# Designing a helical minibinder against a phosphoglycolate phosphatase

How do you cover a surface where aromatic rings sit among charged and hydrogen-bonding side chains? That is the problem posed by this site on phosphoglycolate phosphatase from Treponema phagedenis. A binder has to bury nonpolar surface without leaving polar groups stranded.

Target sequence: MIKACIFDLDGTLIDSLDSIHYFVNTETAKHGISPVPRETFRYFVGDGAKILIQRVLAYHNINDKELEQKIIRDYNAAYDSNYMYLCTVYEGIHELIAELKKKNIRLSVLSNKPHPTTEKIVTAFFGEGTFSPLFGQREGVPIKPNPQAIYEILDILQVKNEECLYIGDTSIDINTGNAAGLPTIGVLWGFRDRENLEKAGAKTIIQKPMDLLRYL

Starting binder, 66 residues: NAEEHFKEVEKMMKELGDEFGFSEEQREEFKKLVEEFKKRGGDTPEDKAEFQKAFDKLLKKIFKEN

The predicted pose of the binder on its target:
């Protein structure tokens, strides 16, 4: 019996591709770097800001570690200061959360986005206390696909691995849930398609948020 | 220093291939693309734009094949 759900944030709860694209391009433009086309950019997202910026610079044939670190820092700061810009909640997510709460399912978030920004976004869209625990990337805690933060969440919630669903939209999410021994749900409304999720080892893939209720 | 520039592109290609499960054929296509642009030795705006266009096209092809 499922007692808890852990959700990824970007590409799972919030439709943030345009937001991420805007903040990256705004910061790279300050250095004379043209935008990565949106359709290519979507394949760069999902692995955290460091990897995202490395891919953007590699796309432009730029090898400059000092510039990389400056853009990462400035991107994270800009995003944090305007954290709702061009972000929306995916259709059906608010309804799903309401149904899970009616069923007394505990709700949690785990994201590779910086923790302060993660807290602000989740609180603004869903209200304080709706997701607890709620973790972004924290100093001294390895990011996904390392399962350490999942074990921390399970301990806080006092639930077993088999009692907790992990829900995400990328191969990183599938790898994280599988590494932690959680029943893991891939979603098709985010950043990756079915074939990518299946290659990562996803056994359950859903098309709409409300479909999740079938796996409780 | 074209060799050094393409080190980051090659690393990115390997990481994307590992993440998305590119076939050996798909990985070879990326290798050929990079080698073609290394042989040009060019760092001109035209060379960079041409690489980006070819890269975008190849990524779209690979993700549509899946």
């Amino acid at each position: 019996m499922i007692k808890a759900c852990i959700f990824d944030l970007d590409g799972t709860l919030i439709d943030s591709l345009d937001s991420i694209h805007y903040f990256v391009n705004t910061e790279t433009a300050k250095h004379g770097i043209s935008p990565v086309p949106r359709e290519t950019f979507r394949y760069f997202v999902g692995d955290g800001a460091k990897i995202l910026i490395q891919r953007v610079l590699a796309y432009h044939n730029i090898n400059d570690k000092e510039l990389e670190q400056k853009i990462i820092r400035d991107y994270n700061a800009a995003y944090d200061s305007n954290y709702m810009y061009l972000c929306t909640v995916y259709e059906g997510i608010h309804e799903l959360i309401a149904e899970l709460k009616k069923k007394n399912i505990r709700l949690s978030v785990l994201s590779n986005k910086p923790h302060p920004t993660t807290e602000k976004i989740v609180t603004a869209f869903f209200g304080e206390g709706t997701f607890s625990p709620l973790f972004g990337q924290r100093e001294g805690v390895p990011i996904k696909p390392n399962p350490q933060a999942i074990y921390e969440i399970l301990d806080i919630l006092q639930v077993k691995n088999e009692e907790c669903l992990y829900i995400g939209d990328t191969s990183i999410d599938i790898n994280t849930g599988n590494a932690a021994g959680l029943p893991t749900i891939g979603v098709l409304w985010g950043f990756r398609d079915r074939e990518n999720l299946e290659k990562a080892g996803a056994k359950t893939i859903i098309q709409k948020p409300m479909d999740l209720l079938r796996y409780l | 220093n074209a060799e050094e520039h393409f080190k980051e592109v090659e690393k990115m290609m390997k990481e994307l291939g590992d993440e998305f499960g590119f076939s050996e054929e798909q990985r070879e296509e990326f290798k050929k693309l990079v080698e073609e642009f290394k042989k040009r030795g060019g760092d001109t705006p035209e060379d960079k734009a041409e690489f980006q266009k070819a890269f975008d096209k190849l990524l779209k092809k690979i993700f549509k094949e899946n």

The binder meets the target mainly through helices 1 and 3. Every structure and binding change here comes from a computer model's assessment of the interface, and none is measured. Mutations are always in the binder, and each variant is built on and compared with the current lead, initially the starting design.

## The region around target Tyr43 and Arg55

The first variant is E19Q+F63I. Binder Glu19 forms salt bridges with target Arg55 and Arg192 and a hydrogen bond to Ser171, despite lying near the acidic Asp47. Binder Phe63 rests on target Tyr43. The variant is predicted to bind worse. Ile63 still reaches Tyr43, but Gln19 keeps only a hydrogen bond to Arg55, so the lost charge pairing is a plausible cost.

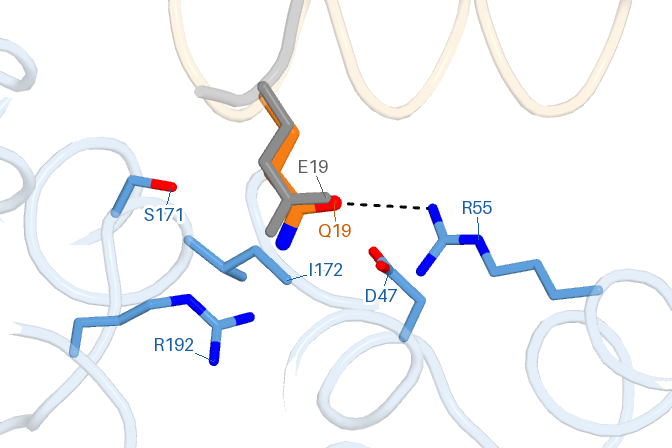
E19Q near target Asp47, Arg55, Ser171 and Arg192, with the old side chain in gray, the new one in orange and target residues in blue. The close-ups each come from a single predicted structure, whose polar contacts are dashed; a bond that most other predictions lack is treated as absent in the text.

E19T+F63V puts smaller, branched residues at the same arginine and tyrosine contacts. Predicted binding again falls. The binder shifts, with Thr19 lying against target Arg55 and making a backbone hydrogen bond to it, while Val63 stays on Tyr43. Both variants remove the acid and the ring together, so their costs cannot be separated.

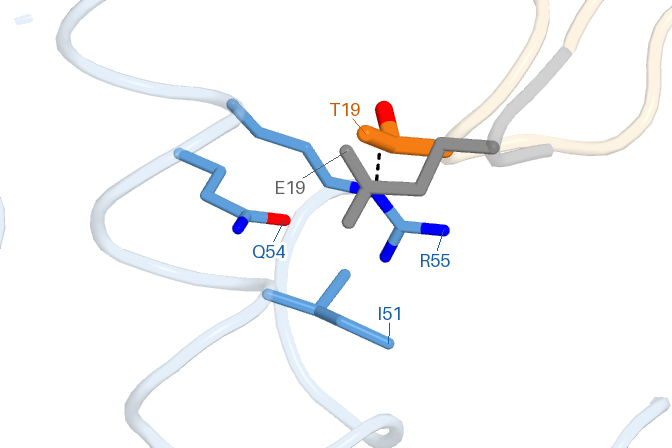
E19T in an overlay of the two binders, with target Ile51, Gln54 and Arg55.

F20L+F55Y alters two binder rings: Phe20, which contacts target Tyr43, Arg192 and Asn196, and Phe55, which lies against target Tyr59. This one is predicted to bind far worse, and the model cannot place it reliably. Leucine may cover too little surface, or the added hydroxyl may be awkward to bury.

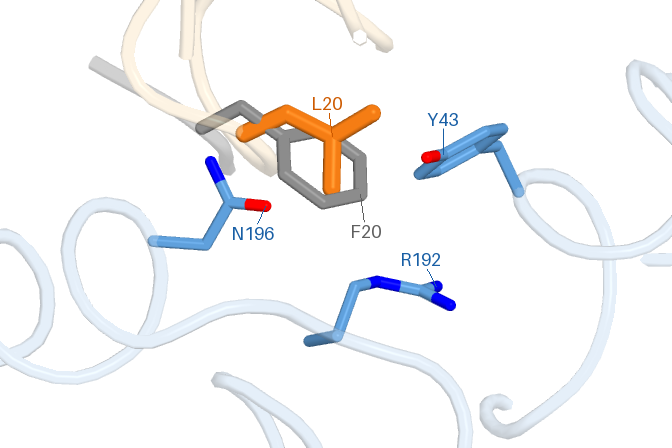
F20L beside target Tyr43, Arg192 and Asn196.

## The target's Asn61 loop and neighboring Tyr59

H5R+F6H changes two residues at the start of helix 1 that only graze target Asn61. The pair is predicted to bind better and becomes the current lead. Arg5 lies against Asn61 and His6 hydrogen bonds to it. Binder Val9 also meets Asn61, Glu4 makes a backbone hydrogen bond to target Asn63, and Glu8 pairs with target Lys65, although Glu19 loses its bond to Ser171. Closer engagement of this polar loop probably explains the gain.

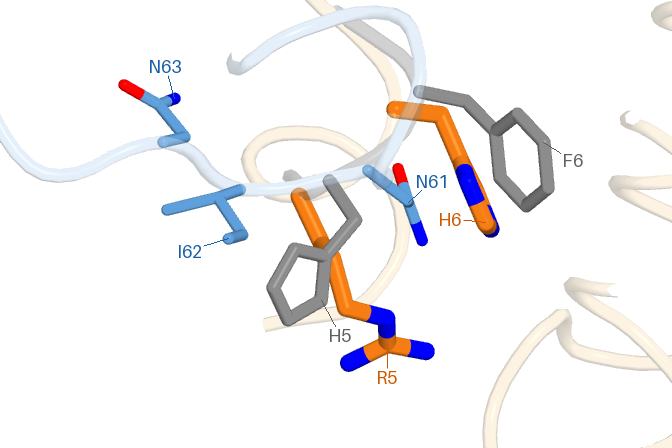
H5R and F6H with target Asn61, Ile62 and Asn63.

In E8Q+L59I, the outgoing Glu8 touches target Asn63 and pairs with Lys65, while Leu59 sits against target Thr40. Predicted binding is about the same, so the lead stays. Gln8 keeps Asn63 without the salt bridge, and Ile59 contacts target Tyr43 instead. The charge pair with Lys65 appears dispensable.

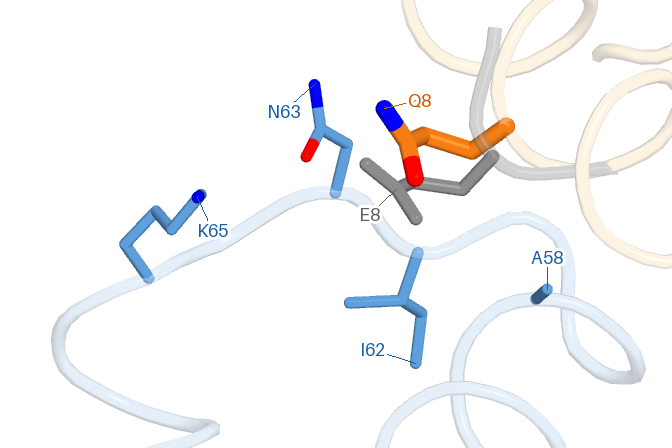
E8Q with target Ala58, Ile62, Asn63 and Lys65.

Next comes L33M+Q52E. Binder Leu33 has no lasting contact with the target, whereas Gln52 lies along target Tyr59 and hydrogen bonds to its backbone. The result is predicted to bind much worse. Glu52 touches Tyr59 and hydrogen bonds to target His60, but the backbone bond is gone and binder Val9 and Phe37 leave Asn61. A carboxylate may be unwelcome here, though Met33 could also disturb the binder's own packing.

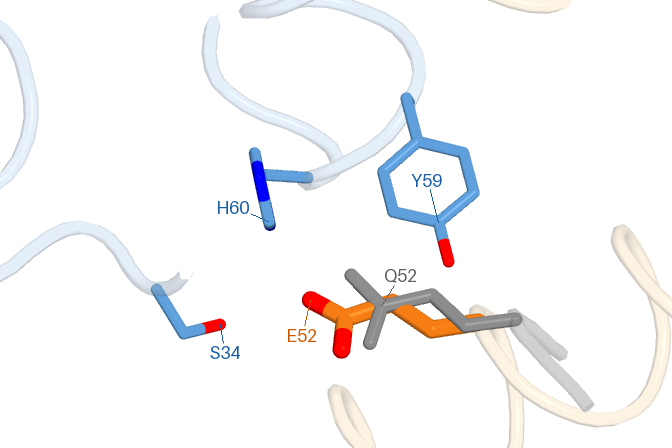
Q52E with target Ser34, Tyr59 and His60.

## Both ends of the interface

P45K+F63M replaces Pro45, which is off the interface in helix 3, and Phe63, the partner of target Tyr43. Predicted binding improves, and both mutations are carried forward. Lys45 stays clear of the target and Met63 keeps Tyr43. Binder Leu59 now meets Tyr43 too, Lys60 pairs with target Glu39, and Glu19 touches target Ile172. Flexible methionine may let the helix settle against the ring, but removing the proline could matter as well.

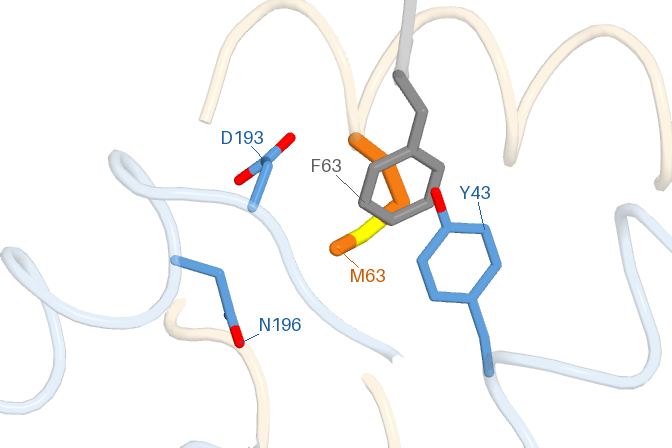
F63M with target Tyr43, Asp193 and Asn196.

R5V+K11G removes Arg5 from its place against target Asn61, along with Lys11, which just brushes target Gln54. This variant is predicted to bind worse. Val5 makes a backbone hydrogen bond to Asn61 and Gly11 has no lasting contact, while binder Glu4 loses target Asn63 and Phe37 loses Asn61. Valine and especially glycine favor helices less than the residues they replace, which may unsettle helix 1.

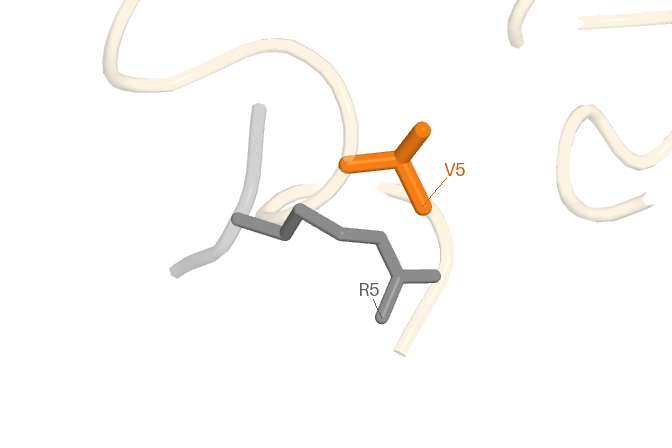
R5V in an overlay of the two binders, with no target residue near enough to be drawn.

## Target Thr40, Tyr43 and Tyr59

Q52V+D56F makes two polar positions hydrophobic. Binder Gln52 bonds to the backbone of target Tyr59, and Asp56 lies against that tyrosine and hydrogen bonds to both it and Thr40. Predicted binding drops sharply, with no dependable binding mode. Neither new side chain can hydrogen bond, so target polar groups would probably be left unpaired.

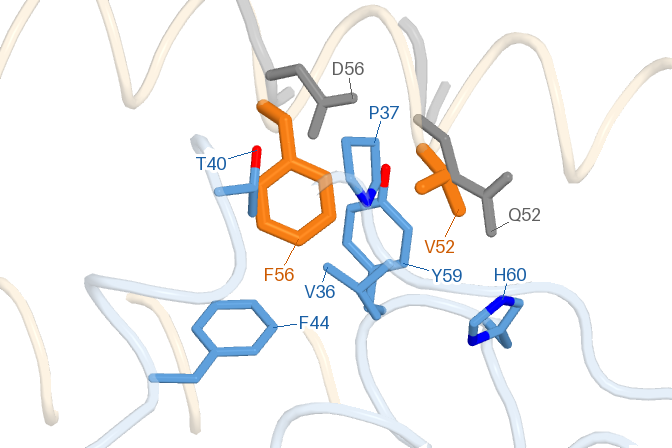
D56F and Q52V superimposed on the lead's pose, with target Thr40, Phe44, Tyr59 and His60.

F20Q+D56V changes the ring that contacts target Tyr43, Arg192 and Asn196, plus the aspartate linking target Thr40 and Tyr59. It is predicted to bind far worse. The binder sits differently, with Gln20 touching target Ile51 and bonding to Arg55, and Val56 against Thr40, Phe44 and Tyr59. These contacts apparently cannot replace the originals.

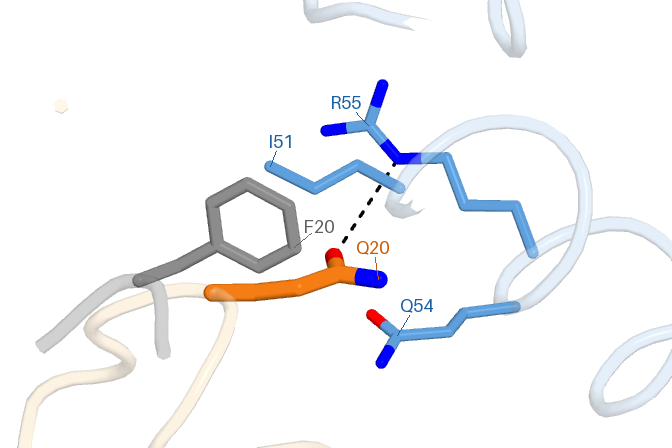
F20Q in an overlay of the two binders, with target Ile51, Gln54 and Arg55.

With Q52I+M63W, the residues replaced are Gln52 on target Tyr59 and Met63 on target Tyr43. The prediction is for much worse binding, and the placement is uncertain. Isoleucine cannot make the glutamine's hydrogen bond, and tryptophan may be too bulky beside Tyr43. Either could be responsible.

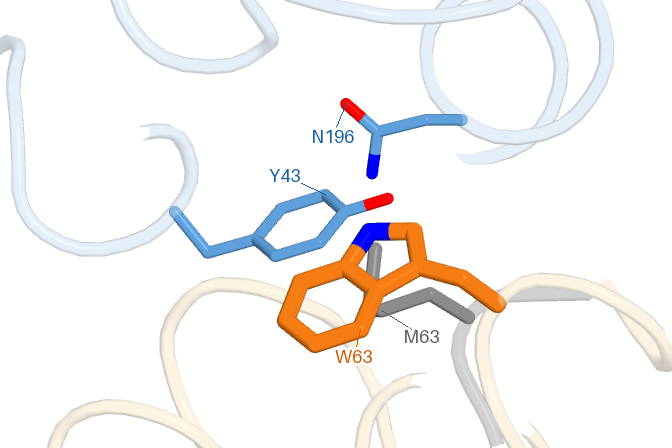
M63W superimposed on the lead's pose, with target Tyr43 and Asn196.

## Helix 1 beside target Ala58 and Asn61

E8A+V9I trims Glu8, which touches target Asn63 and pairs with Lys65, and enlarges Val9, which contacts target Asn61. The variant is predicted to bind better and takes over as the current lead. Ala8 fits against target Ala58 and Asn63, and Ile9 keeps Asn61. A small, helix-favoring residue next to a slightly larger hydrophobe may give a snugger fit. As with E8Q, the salt bridge looks unnecessary.

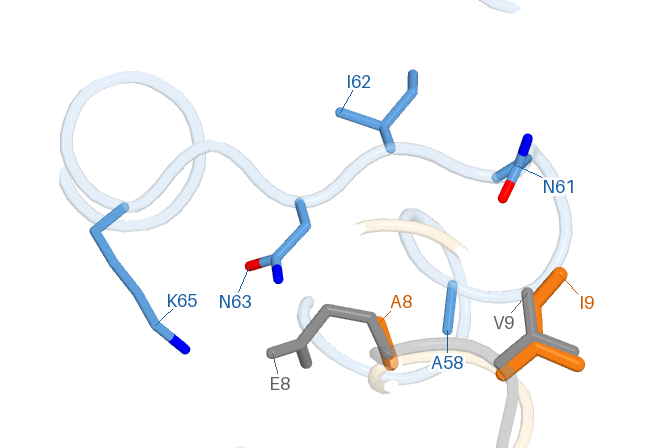
E8A and V9I with target Ala58, Asn61, Asn63 and Lys65.

## The helix 3 face and other positions

D56S+L59E shortens Asp56, the partner of target Thr40 and Tyr59, and puts a charge in place of Leu59, now on target Tyr43. It is predicted to bind far worse, and no convincing complex emerges. Serine may be too short to bridge both partners, while glutamate would bring an acid to a nonpolar contact near target Glu39.

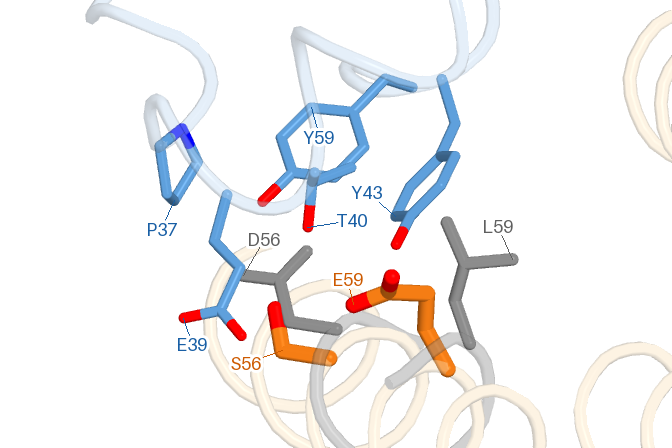
L59E and D56S superimposed on the lead's pose, with target Glu39, Thr40, Tyr43 and Tyr59.

E24D+Q52R combines a change at Glu24, off the interface in helix 2, with one at Gln52, still bonded to the backbone of target Tyr59. Predicted binding is essentially unchanged. Asp24 stays away from the target, and Arg52 lies along Tyr59 and His60 without the backbone bond. Binder Lys48 gains target Asn61, while Glu4 and Ala8 lose Asn63. That backbone bond therefore seems replaceable, perhaps by arginine's long contact surface.

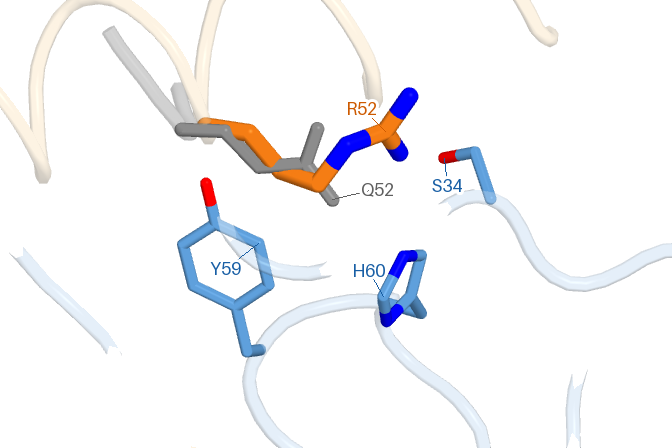
Q52R with target Ser34, Tyr59 and His60.

E28A+Q52R pairs the same change at the Tyr59 contact with removal of Glu28, another helix 2 residue off the interface. It too is predicted to bind about as well as the lead. Arg52 again covers target Tyr59 and His60, and Ala28 gains no partner. Binder Glu19 loses target Ile172 at no evident cost.

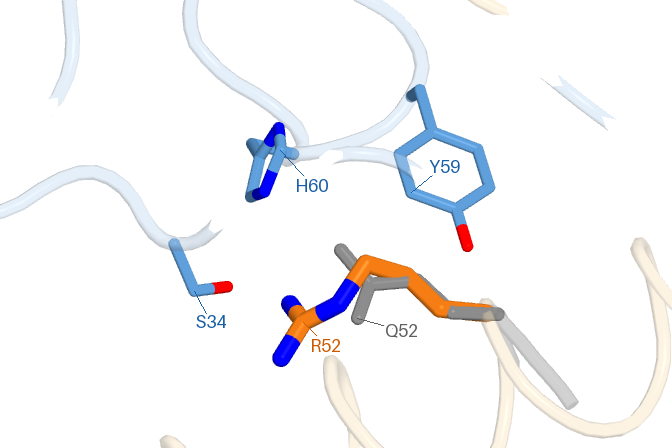
Q52R in the E28A variant, with target Ser34, Tyr59 and His60.

Q52R+K60A replaces the glutamine on target Tyr59 and the lysine paired with target Glu39. The prediction holds level. Arg52 sits as before, and Ala60 no longer reaches the target. Since the other Q52R variants fare alike without changing Lys60, this salt bridge seems to contribute little.

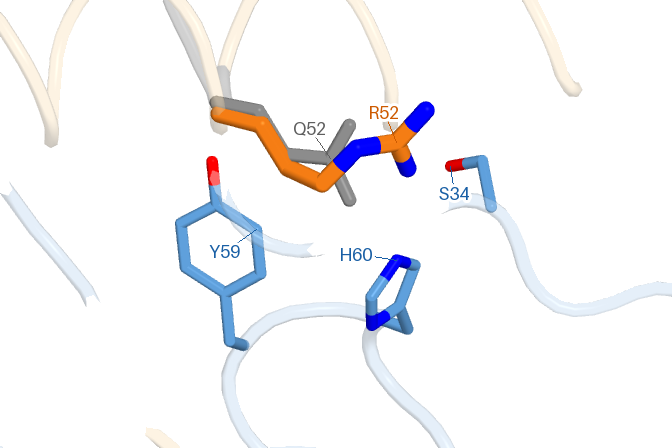
Q52R in the K60A variant, with target Ser34, Tyr59 and His60.

E50N+Q52R neutralizes Glu50, which has no lasting target partner, and again swaps the glutamine on target Tyr59. Predicted binding is comparable to the lead's. Asn50 stays off the interface and Arg52 lies on target Tyr59 and His60. Arginine is consistently tolerated, but none of these variants displaces the lead.

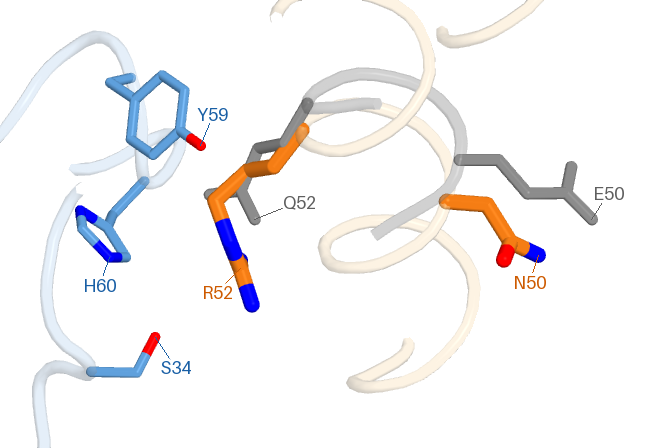
Q52R and E50N with target Ser34, Tyr59 and His60.

L16W+D56F puts large rings in place of Leu16, which rests on target Arg55, and Asp56, which bonds to target Thr40 and Tyr59. It is predicted to bind much worse, and the model finds no trustworthy arrangement. Crowding is possible at either position, and the aspartate's hydrogen bonds are forfeited again.

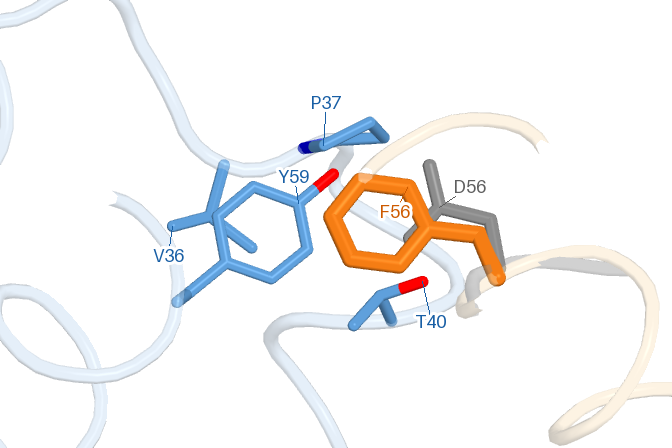
D56F superimposed on the lead's pose, with target Val36, Pro37, Thr40 and Tyr59.

## What this target wants

The best design carries H5R+F6H+E8A+V9I+P45K+F63M. It is predicted to bind far better than the starting design, with a confidently modelled interface.

Final binder: NAEERHKAIEKMMKELGDEFGFSEEQREEFKKLVEEFKKRGGDTKEDKAEFQKAFDKLLKKIMKEN

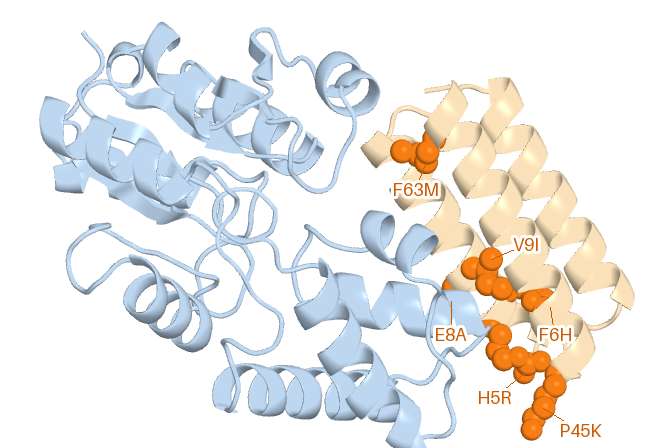
The final complex, with the target in pale blue, the binder in pale orange and side chains that differ from the start as orange spheres.

Mutations came in pairs, so preferences at single positions are inferences. On helix 1, the predictions favor Arg5 and Ile9 against target Asn61, with a small Ala8 beside Ala58 and Asn63. His6 arrives with Arg5, though its hydrogen bond is not evident in the final model. Binder Met12 and Leu16 supply aliphatic contact around target Arg55, Glu19 pairs with that arginine, and aromatic Phe20 covers target Tyr43 and Arg192.

On helix 3, the predictions favor keeping Asp56 bonded to target Thr40 and Tyr59, since every variant replacing it is predicted to bind far worse. Binder Phe55 supplies a ring against target Thr40, Phe44 and Tyr59. Position 52 suits a long hydrogen-bond donor, glutamine or arginine. Target Tyr43 is well served by Leu59 and the flexible Met63, while the salt bridges to target Lys65 and Glu39 look optional.

The modelled results argue against losing the acids at binder positions 19 and 56 or the ring at 20, and against adding acids at 52 or 59. They also discourage branched hydrophobes at 52, glycine within helix 1, and tryptophan at 16 or 63.